# An antibody Fv against pyridoxamine 5'-phosphate oxidase

The target is pyridoxamine 5'-phosphate oxidase from Methanospirillum, possibly a single domain of it. Its binding site combines helices, adjoining loops and the edges of strands, presenting both charged and hydrophobic side chains.

Target sequence: MTQITEFFKPGTTVNIATIDDGLPRVRPFQFQFESDGKLFFCTAKTKDVYNQLTKNPAIEFVATSPEYVTMRVSGKVTFTDDKNLKEKILSGNELIKTIYQTSDNPVFTLFYLDHGSVKISTMTGEPDKYLTF

Starting Fv: VH: DVQLQESGPSLVKPSQTLSLTCSVTGDSITTNAWSWIRKFPGNRLEYMGYVLSSGSTYYNPSLKSRISITRDTSKNQYYLDLNSVTTEDTATYYCANAALSYWGQGTLVTVSA VL: DIVLTQSPATLSVTPGNSVSLSCRASQSEDSLIHWYQQKSHESPRLLIKYDELLDSGIPSRFRGRGRGTRFRLSINSVETEDFGMYFCQQVGSRSYTFGGGTKLEIK

Predicted structure:
């Protein structure tokens, strides 16, 4: 987890792939924070990605650092509406707060990975590194 | 409850800066985000920008670098400055909270020689 | 940049009938759409937020629906106070774009 959180700072944009009846879909998400070994993101229950993930929770996402270190993460997500976690996002992210306003917003929801596979690649000629969490 | 009131000139000459004030009551300007919106003749709305509780701003790219939104926390006011106006900036200007659930009454600003 | 296209530009209706107003986003993305009503000489009023959630105090005859790039505002049994302009707005991608509006007028 330390290598993951050193790479994924709050606010890092990643492109998350989801499955839509067998077809791939991809869009950017902003990584919110890590808590208790979980990697958190947020969305609205009215978005297509919410329906896709509730039908098939498998995801993969990738980000590349300015130093051309690429981290690819895969796993299955779980949704949560925990008020304290929603408040943590709103207090730490003014843009998300502008959109959703309060933790009581019924369409505002979080999803997280609590375990998964990680592939780390560099442009240094070193072999790829593989982790799990 | 939150109330917003626009104030400023109703007539501005081309090439000048349009400056408006929004006075906010019922909420602190530093704990929420606040917006400016305008409505052109012909009923088209344009979102102009906002200022966050941190003081950070967002500006509509269509306004390029002509717009500035600032605050005076001691007066519980925030401001719109729109530089280098033309007759195409003639509109009714509204201030509103970022959620756009509370709006001022609007003030018509005419840009004319 | 996202363009929201509202259709029709003008909609004439007899009170008591139902209508549906369309808002289409120019790009395929996950948009959150708010809907506003503006009557003559009034400020805009928030009706629907986050595609389908009624704002406080809004009558249940208003209903928002949509997914992807296609969104609708329905008014069941239009009342005389419902005439005016209706705007959709996209939120959440730093592009706080309004649609061009639909004028709802008495037939």
């Amino acid at each position: 987890m330390t290598q993951i959180t050193e790479f994924f700072k709050p606010g890092t944009t990643v492109n998350i792939a989801t499955i839509d009846d067998g077809l791939p879909r991809v869009r950017p998400f902003q990584f919110q924070f890590e808590s208790d070994g979980k990697l958190f993101f947020c969305t609205a229950k009215t978005k297509d990605v919410y329906n896709q993930l509730t039908k098939n929770p498998a995801i993969e996402f990738v980000a590349t650092s300015p130093e051309y270190v690429t981290m690819r993460v895969s796993g299955k997500v779980t949704f949560t509406d925990d008020k304290n976690l929603k408040e943590k996002i709103l207090s730490g992210n003014e843009l998300i707060k502008t959109i959703y306003q309060t933790s009581d917003n019924p369409v505002f929801t979080l999803f997280y990975l609590d375990h998964g596979s990680v592939k780390i690649s560099t442009m240094t000629g070193e072999p790829d590194k593989y982790l799990t969490f | 409850d939150v109330q917003l009131q626009e104030s400023g000139p109703s007539l501005v000459k081309p090439s000048q800066t349009l400056s408006l004030t929004c006075s906010v009551t019922g909420d602190s300007i530093t704990t929420n985000a606040w917006s400016w919106i305008r409505k052109f003749p012909g009923n088209r709305l344009e979102y102009m920008g906002y200022v966050l509780s941190s003081g950070s701003t967002y500006y509509n790219p269509s306004l390029k670098s002509r717009i500035s939104i600032t605050r005076d926390t001691s007066k519980n006011q925030y401001y719109l400055d729109l530089n280098s106006v033309t007759t195409e900036d003639t509109a009714t200007y509204y201030c509103a909270n970022a959620a756009l659930s509370y709006w001022g009454q609007g003030t018509l600003v005419t840009v004319s020689a | 940049d996202i363009v929201l296209t509202q259709s029709p530009a003008t909609l004439s209706v007899t009170p008591g009938n139902s209508v549906s107003l369309s808002c289409r986003a120019s790009q395929s993305e996950d948009s959150l759409i708010h809907w506003y009503q503006q009557k003559s000489h009034e400020s805009p009023r928030l009706l629907i937020k986050y595609d389908e959630l009624l704002d406080s105090g809004i009558p249940s005859r208003f209903r928002g629906r949509g997914r992807g790039t296609r969104f609708r505002l329905s008014i069941n049994s239009v009342e005389t106070e419902d005439f005016g302009m209706y705007f959709c707005q996209q939120v959440g991608s730093r592009s706080y774009t309004f649609g061009g509006g639909t004028k709802l007028e008495i037939k």

Binder residues are marked HC (heavy chain) or LC (light chain), and unmarked residues are the target's. Numbering runs sequentially along each chain. All structures and binding effects here are computed, not measured.

At the start, HC L52 and HC S54 meet E94, LC L32 lies against K47 and Y100, and LC CDR2 reaches T46, I99, Y100 and the N105–V107 loop. Each candidate makes one substitution in the incumbent, the best design so far, and is compared with it.

1. G to D at LC position 92, in CDR3, raises predicted affinity and becomes the incumbent. Both residues only graze I99. Elsewhere, LC L32 gains packing against A44, while LC Y50 loses a hydrogen bond to the Y100 backbone. The benefit may be indirect, since replacing glycine restricts a loop's flexibility.

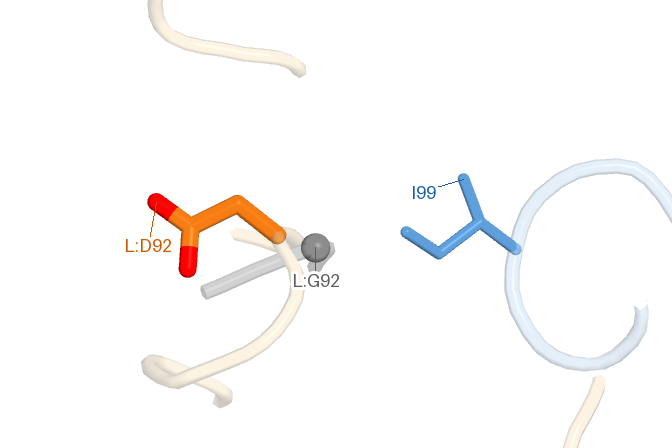
G to D at LC 92 beside I99, with the old side chain gray, the new one orange and target residues blue. Each close-up shows one of several predicted models, with close polar atoms joined by dashes; a bond that most other predictions lack is treated as absent in the text.

2. D to N at LC position 30, in CDR1, is disfavored by the calculation. The aspartate forms a salt bridge with R27, packs against K47 and V49, and hydrogen-bonds to the backbone of D48 and V49. Asparagine trades these for a bond to the P28 backbone, and LC S31 gains one to K47. The carboxylate's contacts apparently outweigh any repulsion from nearby D48.

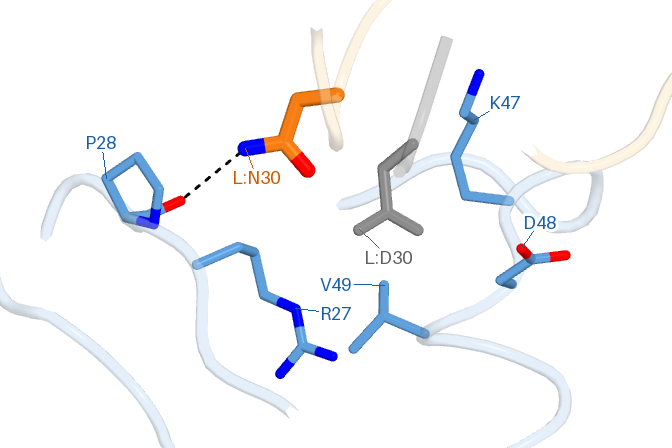
D to N at LC 30, with R27, P28, K47, D48 and V49.

3. With E to W at LC position 29, also in CDR1, predicted affinity falls. Glutamate brushes V26, R27 and D48, whereas tryptophan brushes only V26, and LC D30 gains a backbone hydrogen bond to K47. The large ring finds no real packing, and losing negative charge near R27 may hurt.

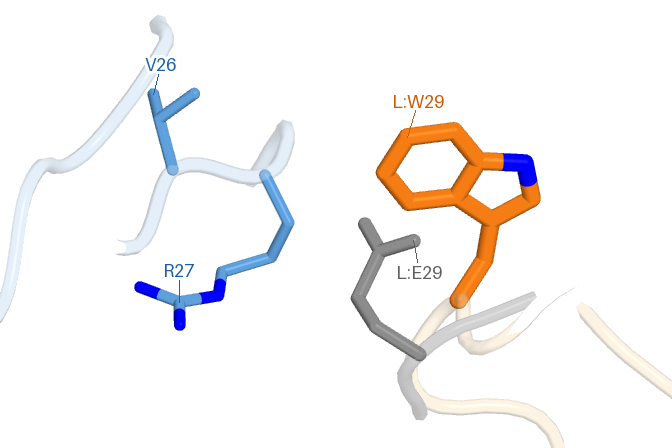
E to W at LC 29, with V26 and R27.

4. The candidate with E to M at LC position 52, in CDR2, ranks worse. Either side chain packs against T46, and framework residue LC R67 gains a hydrogen bond to the K47 backbone. These contacts do not explain the decline, though an acid may better suit a loop carrying K45 and K47.

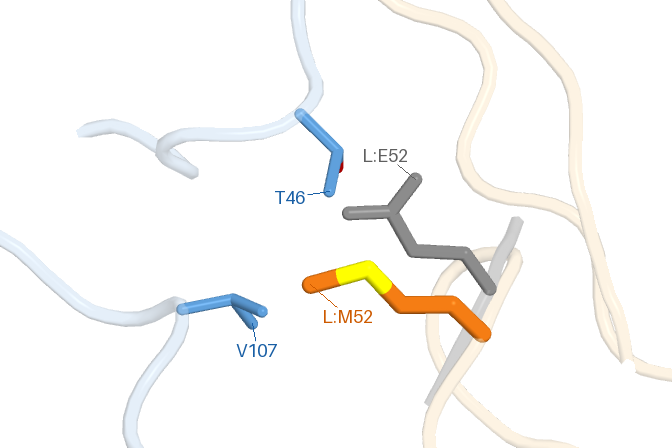
E to M at LC 52, with T46 and V107.

5. Y to I at HC position 58, in CDR2, is favored by the calculation and carried forward. Tyrosine has no persistent target contact, while isoleucine lightly touches L95, and HC L52 now packs against L95 too. The smaller, branched side chain plausibly lets these hydrophobic residues settle together.

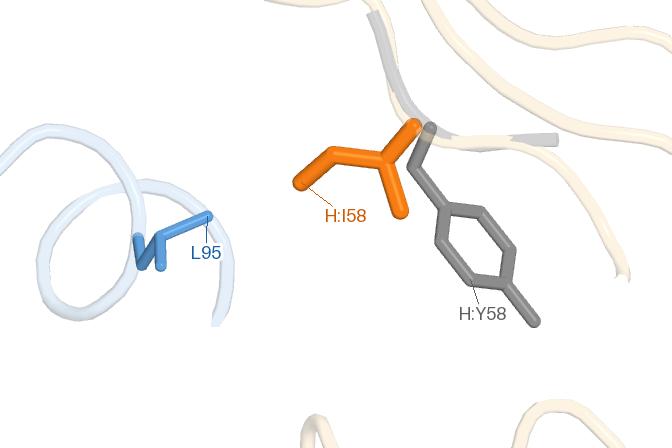
Y to I at HC 58, with L95.

6. For L to P at LC position 53, in CDR2, predicted affinity falls sharply. Leucine rests against P106, and proline contacts V107 instead. Proline has less reach, lacks a backbone NH and constrains the chain, so it may both uncover P106 and distort a loop rich in target contacts.

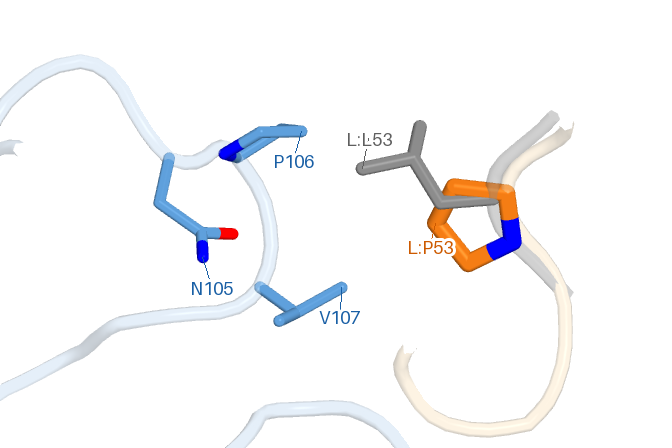
L to P at LC 53, with N105, P106 and V107.

7. V to F at LC position 91, in CDR3, ranks worse. Phenylalanine packs against I99, which valine only skims, but the LC D30 salt bridge to R27 and the hydrogen bond from the LC Y50 backbone to T46 disappear. The added bulk may shift the light chain at the expense of those bonds.

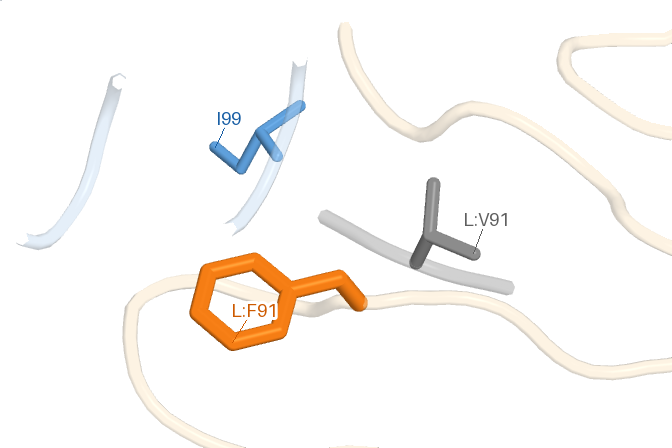
V to F at LC 91, with I99.

8. The calculation disfavors V to A at LC position 91. Alanine gives up the light touch on I99. LC Y50 regains its bond to the Y100 backbone, but the same links to R27 and T46 vanish as with phenylalanine. Since both larger and smaller residues lose them, valine's size probably helps position the surrounding loops.

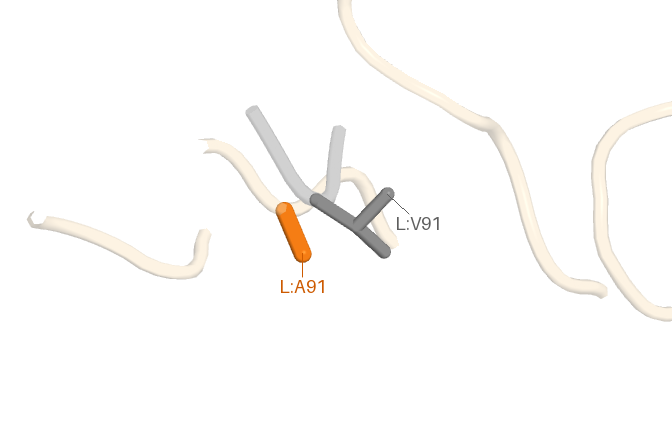
V to A at LC 91, with no target residue near enough to be drawn.

9. Y to S at LC position 50, in CDR2, ranks far worse. Tyrosine packs among I99, Y100, N105 and V107, and hydrogen-bonds to N105, the I99 backbone and, through its own backbone, T46. Serine keeps only the N105 bond. HC S54 also loses its bonds to E94, and LC D30 its salt bridge. New packing by HC Y50 on L95 and LC V91 on I99 does not compensate, suggesting that the ring anchors the whole interface.

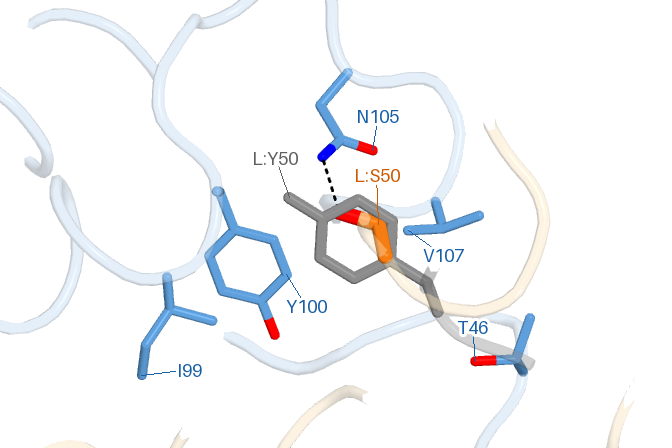
Y to S at LC 50, with T46, I99, Y100, N105 and V107.

10. Predicted affinity rises with D to Q at LC position 51, in CDR2, making this candidate the incumbent. In the preceding incumbent, aspartate merely packs against T46. Glutamine hydrogen-bonds to both its side chain and its backbone, and LC V91 now packs against I99. The longer amide can donate as well as accept hydrogen bonds, which likely suits this threonine.

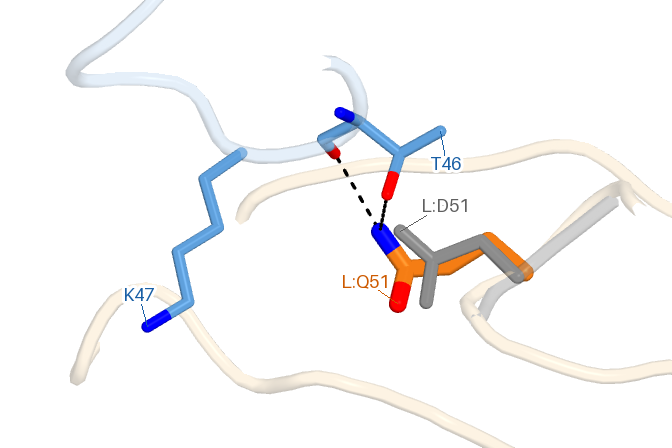
D to Q at LC 51, with T46 and K47.

11. Y to R at LC position 96, in CDR3, leaves predicted affinity about level, so the incumbent stays. Arginine hydrogen-bonds to T98, which tyrosine only grazes. However, HC S53 loses its backbone bond to E94 and LC V91 its packing on I99, so gain and losses may cancel.

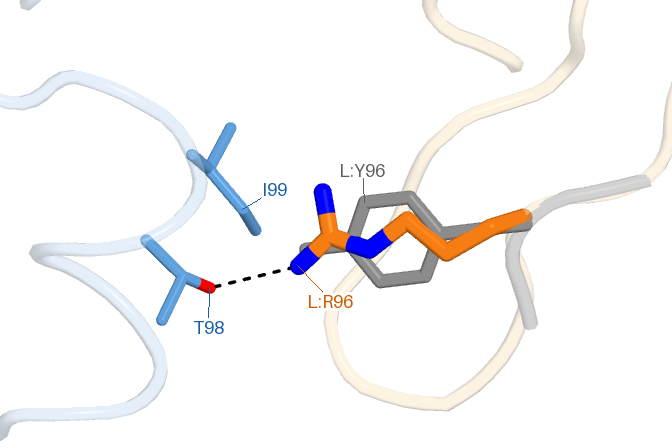
Y to R at LC 96, with T98 and I99.

12. A to P at HC position 33, in CDR1, ranks about the same and is not kept. Proline turns alanine's marginal contact with T98 into packing, but HC S53 stops bonding to E94 and LC V91 stops packing on I99. Closer contact with T98 again seems to be offset elsewhere.

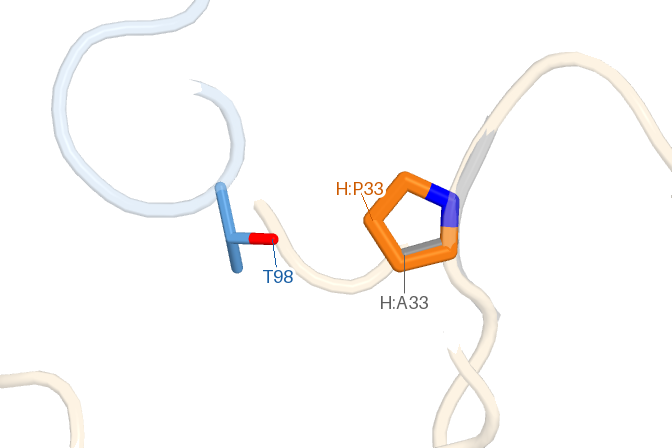
A to P at HC 33, with T98.

13. The calculation is essentially indifferent to D to F at LC position 92, and aspartate remains. The faint I99 contact goes, as does the HC S53 backbone bond to E94. That such different residues perform alike suggests the earlier gain owes more to replacing glycine than to adding charge.

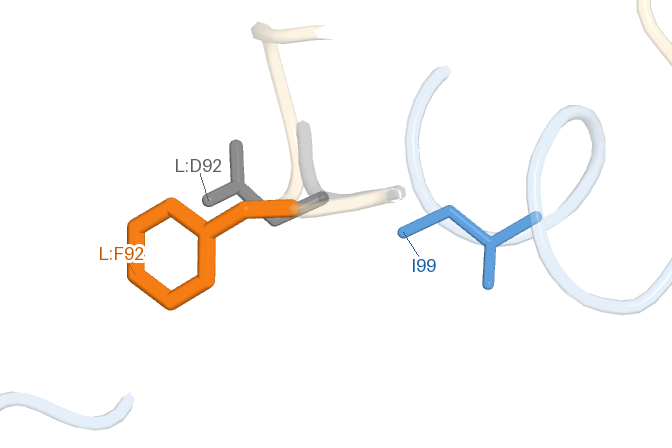
D to F at LC 92, with I99.

14. With S to K at HC position 54, in CDR2, predicted affinity holds steady, and the incumbent stands. Lysine preserves the backbone hydrogen bond to E94 but replaces serine's side-chain bond with packing. Despite the opposite charges, no salt bridge appears. The backbone contact may be what matters most here.

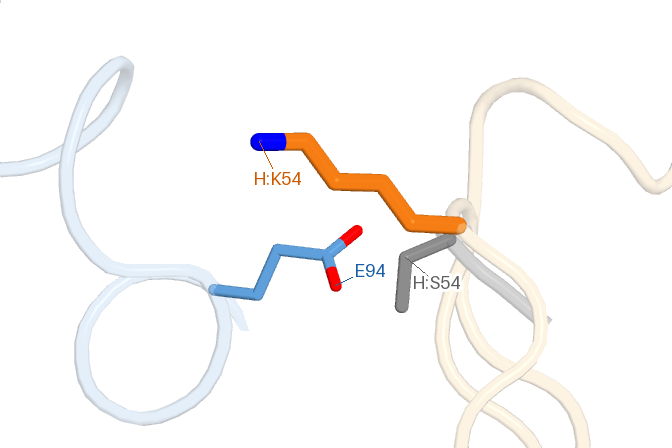
S to K at HC 54, with E94.

The best design combines G to D at LC 92, Y to I at HC 58 and D to Q at LC 51. It ranks far better than the start, with a confidently predicted interface.

Final Fv: VH: DVQLQESGPSLVKPSQTLSLTCSVTGDSITTNAWSWIRKFPGNRLEYMGYVLSSGSTIYNPSLKSRISITRDTSKNQYYLDLNSVTTEDTATYYCANAALSYWGQGTLVTVSA VL: DIVLTQSPATLSVTPGNSVSLSCRASQSEDSLIHWYQQKSHESPRLLIKYQELLDSGIPSRFRGRGRGTRFRLSINSVETEDFGMYFCQQVDSRSYTFGGGTKLEIK

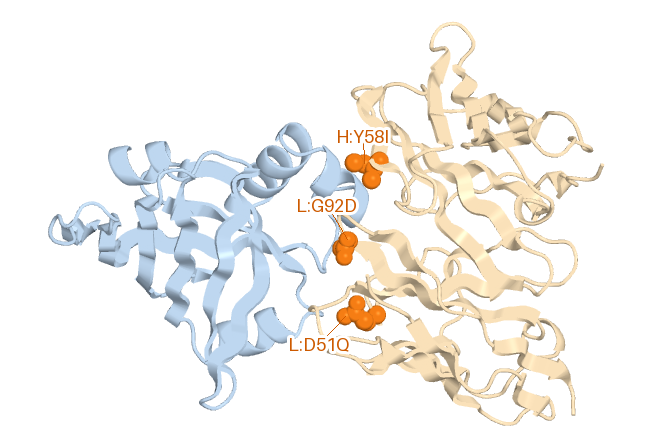
The final complex, with the target pale blue, the binder pale orange and side chains that differ from the start as orange spheres.

The predictions favor an interface centered on LC CDR2: tyrosine at LC 50 among I99, Y100, N105 and V107, glutamine at LC 51 bonding to T46, and leucine at LC 53 covering P106. Around this core they favor aspartate at LC 30 facing R27, mid-sized valine at LC 91 beside I99, and a non-glycine residue at LC 92. On the heavy chain, they favor aliphatic residues at HC 52 and 58 near L95, and the modelled interface holds E94 with hydrogen bonds from HC 53 and 54.

The calculation argues most strongly against shrinking LC Y50 to serine or placing proline at LC 53. It also disfavors resizing LC V91 and swapping the acids at LC 29, 30 and 52 for the neutral residues tried. Extra contact with T98 brings no predicted gain where existing contacts are lost along with it.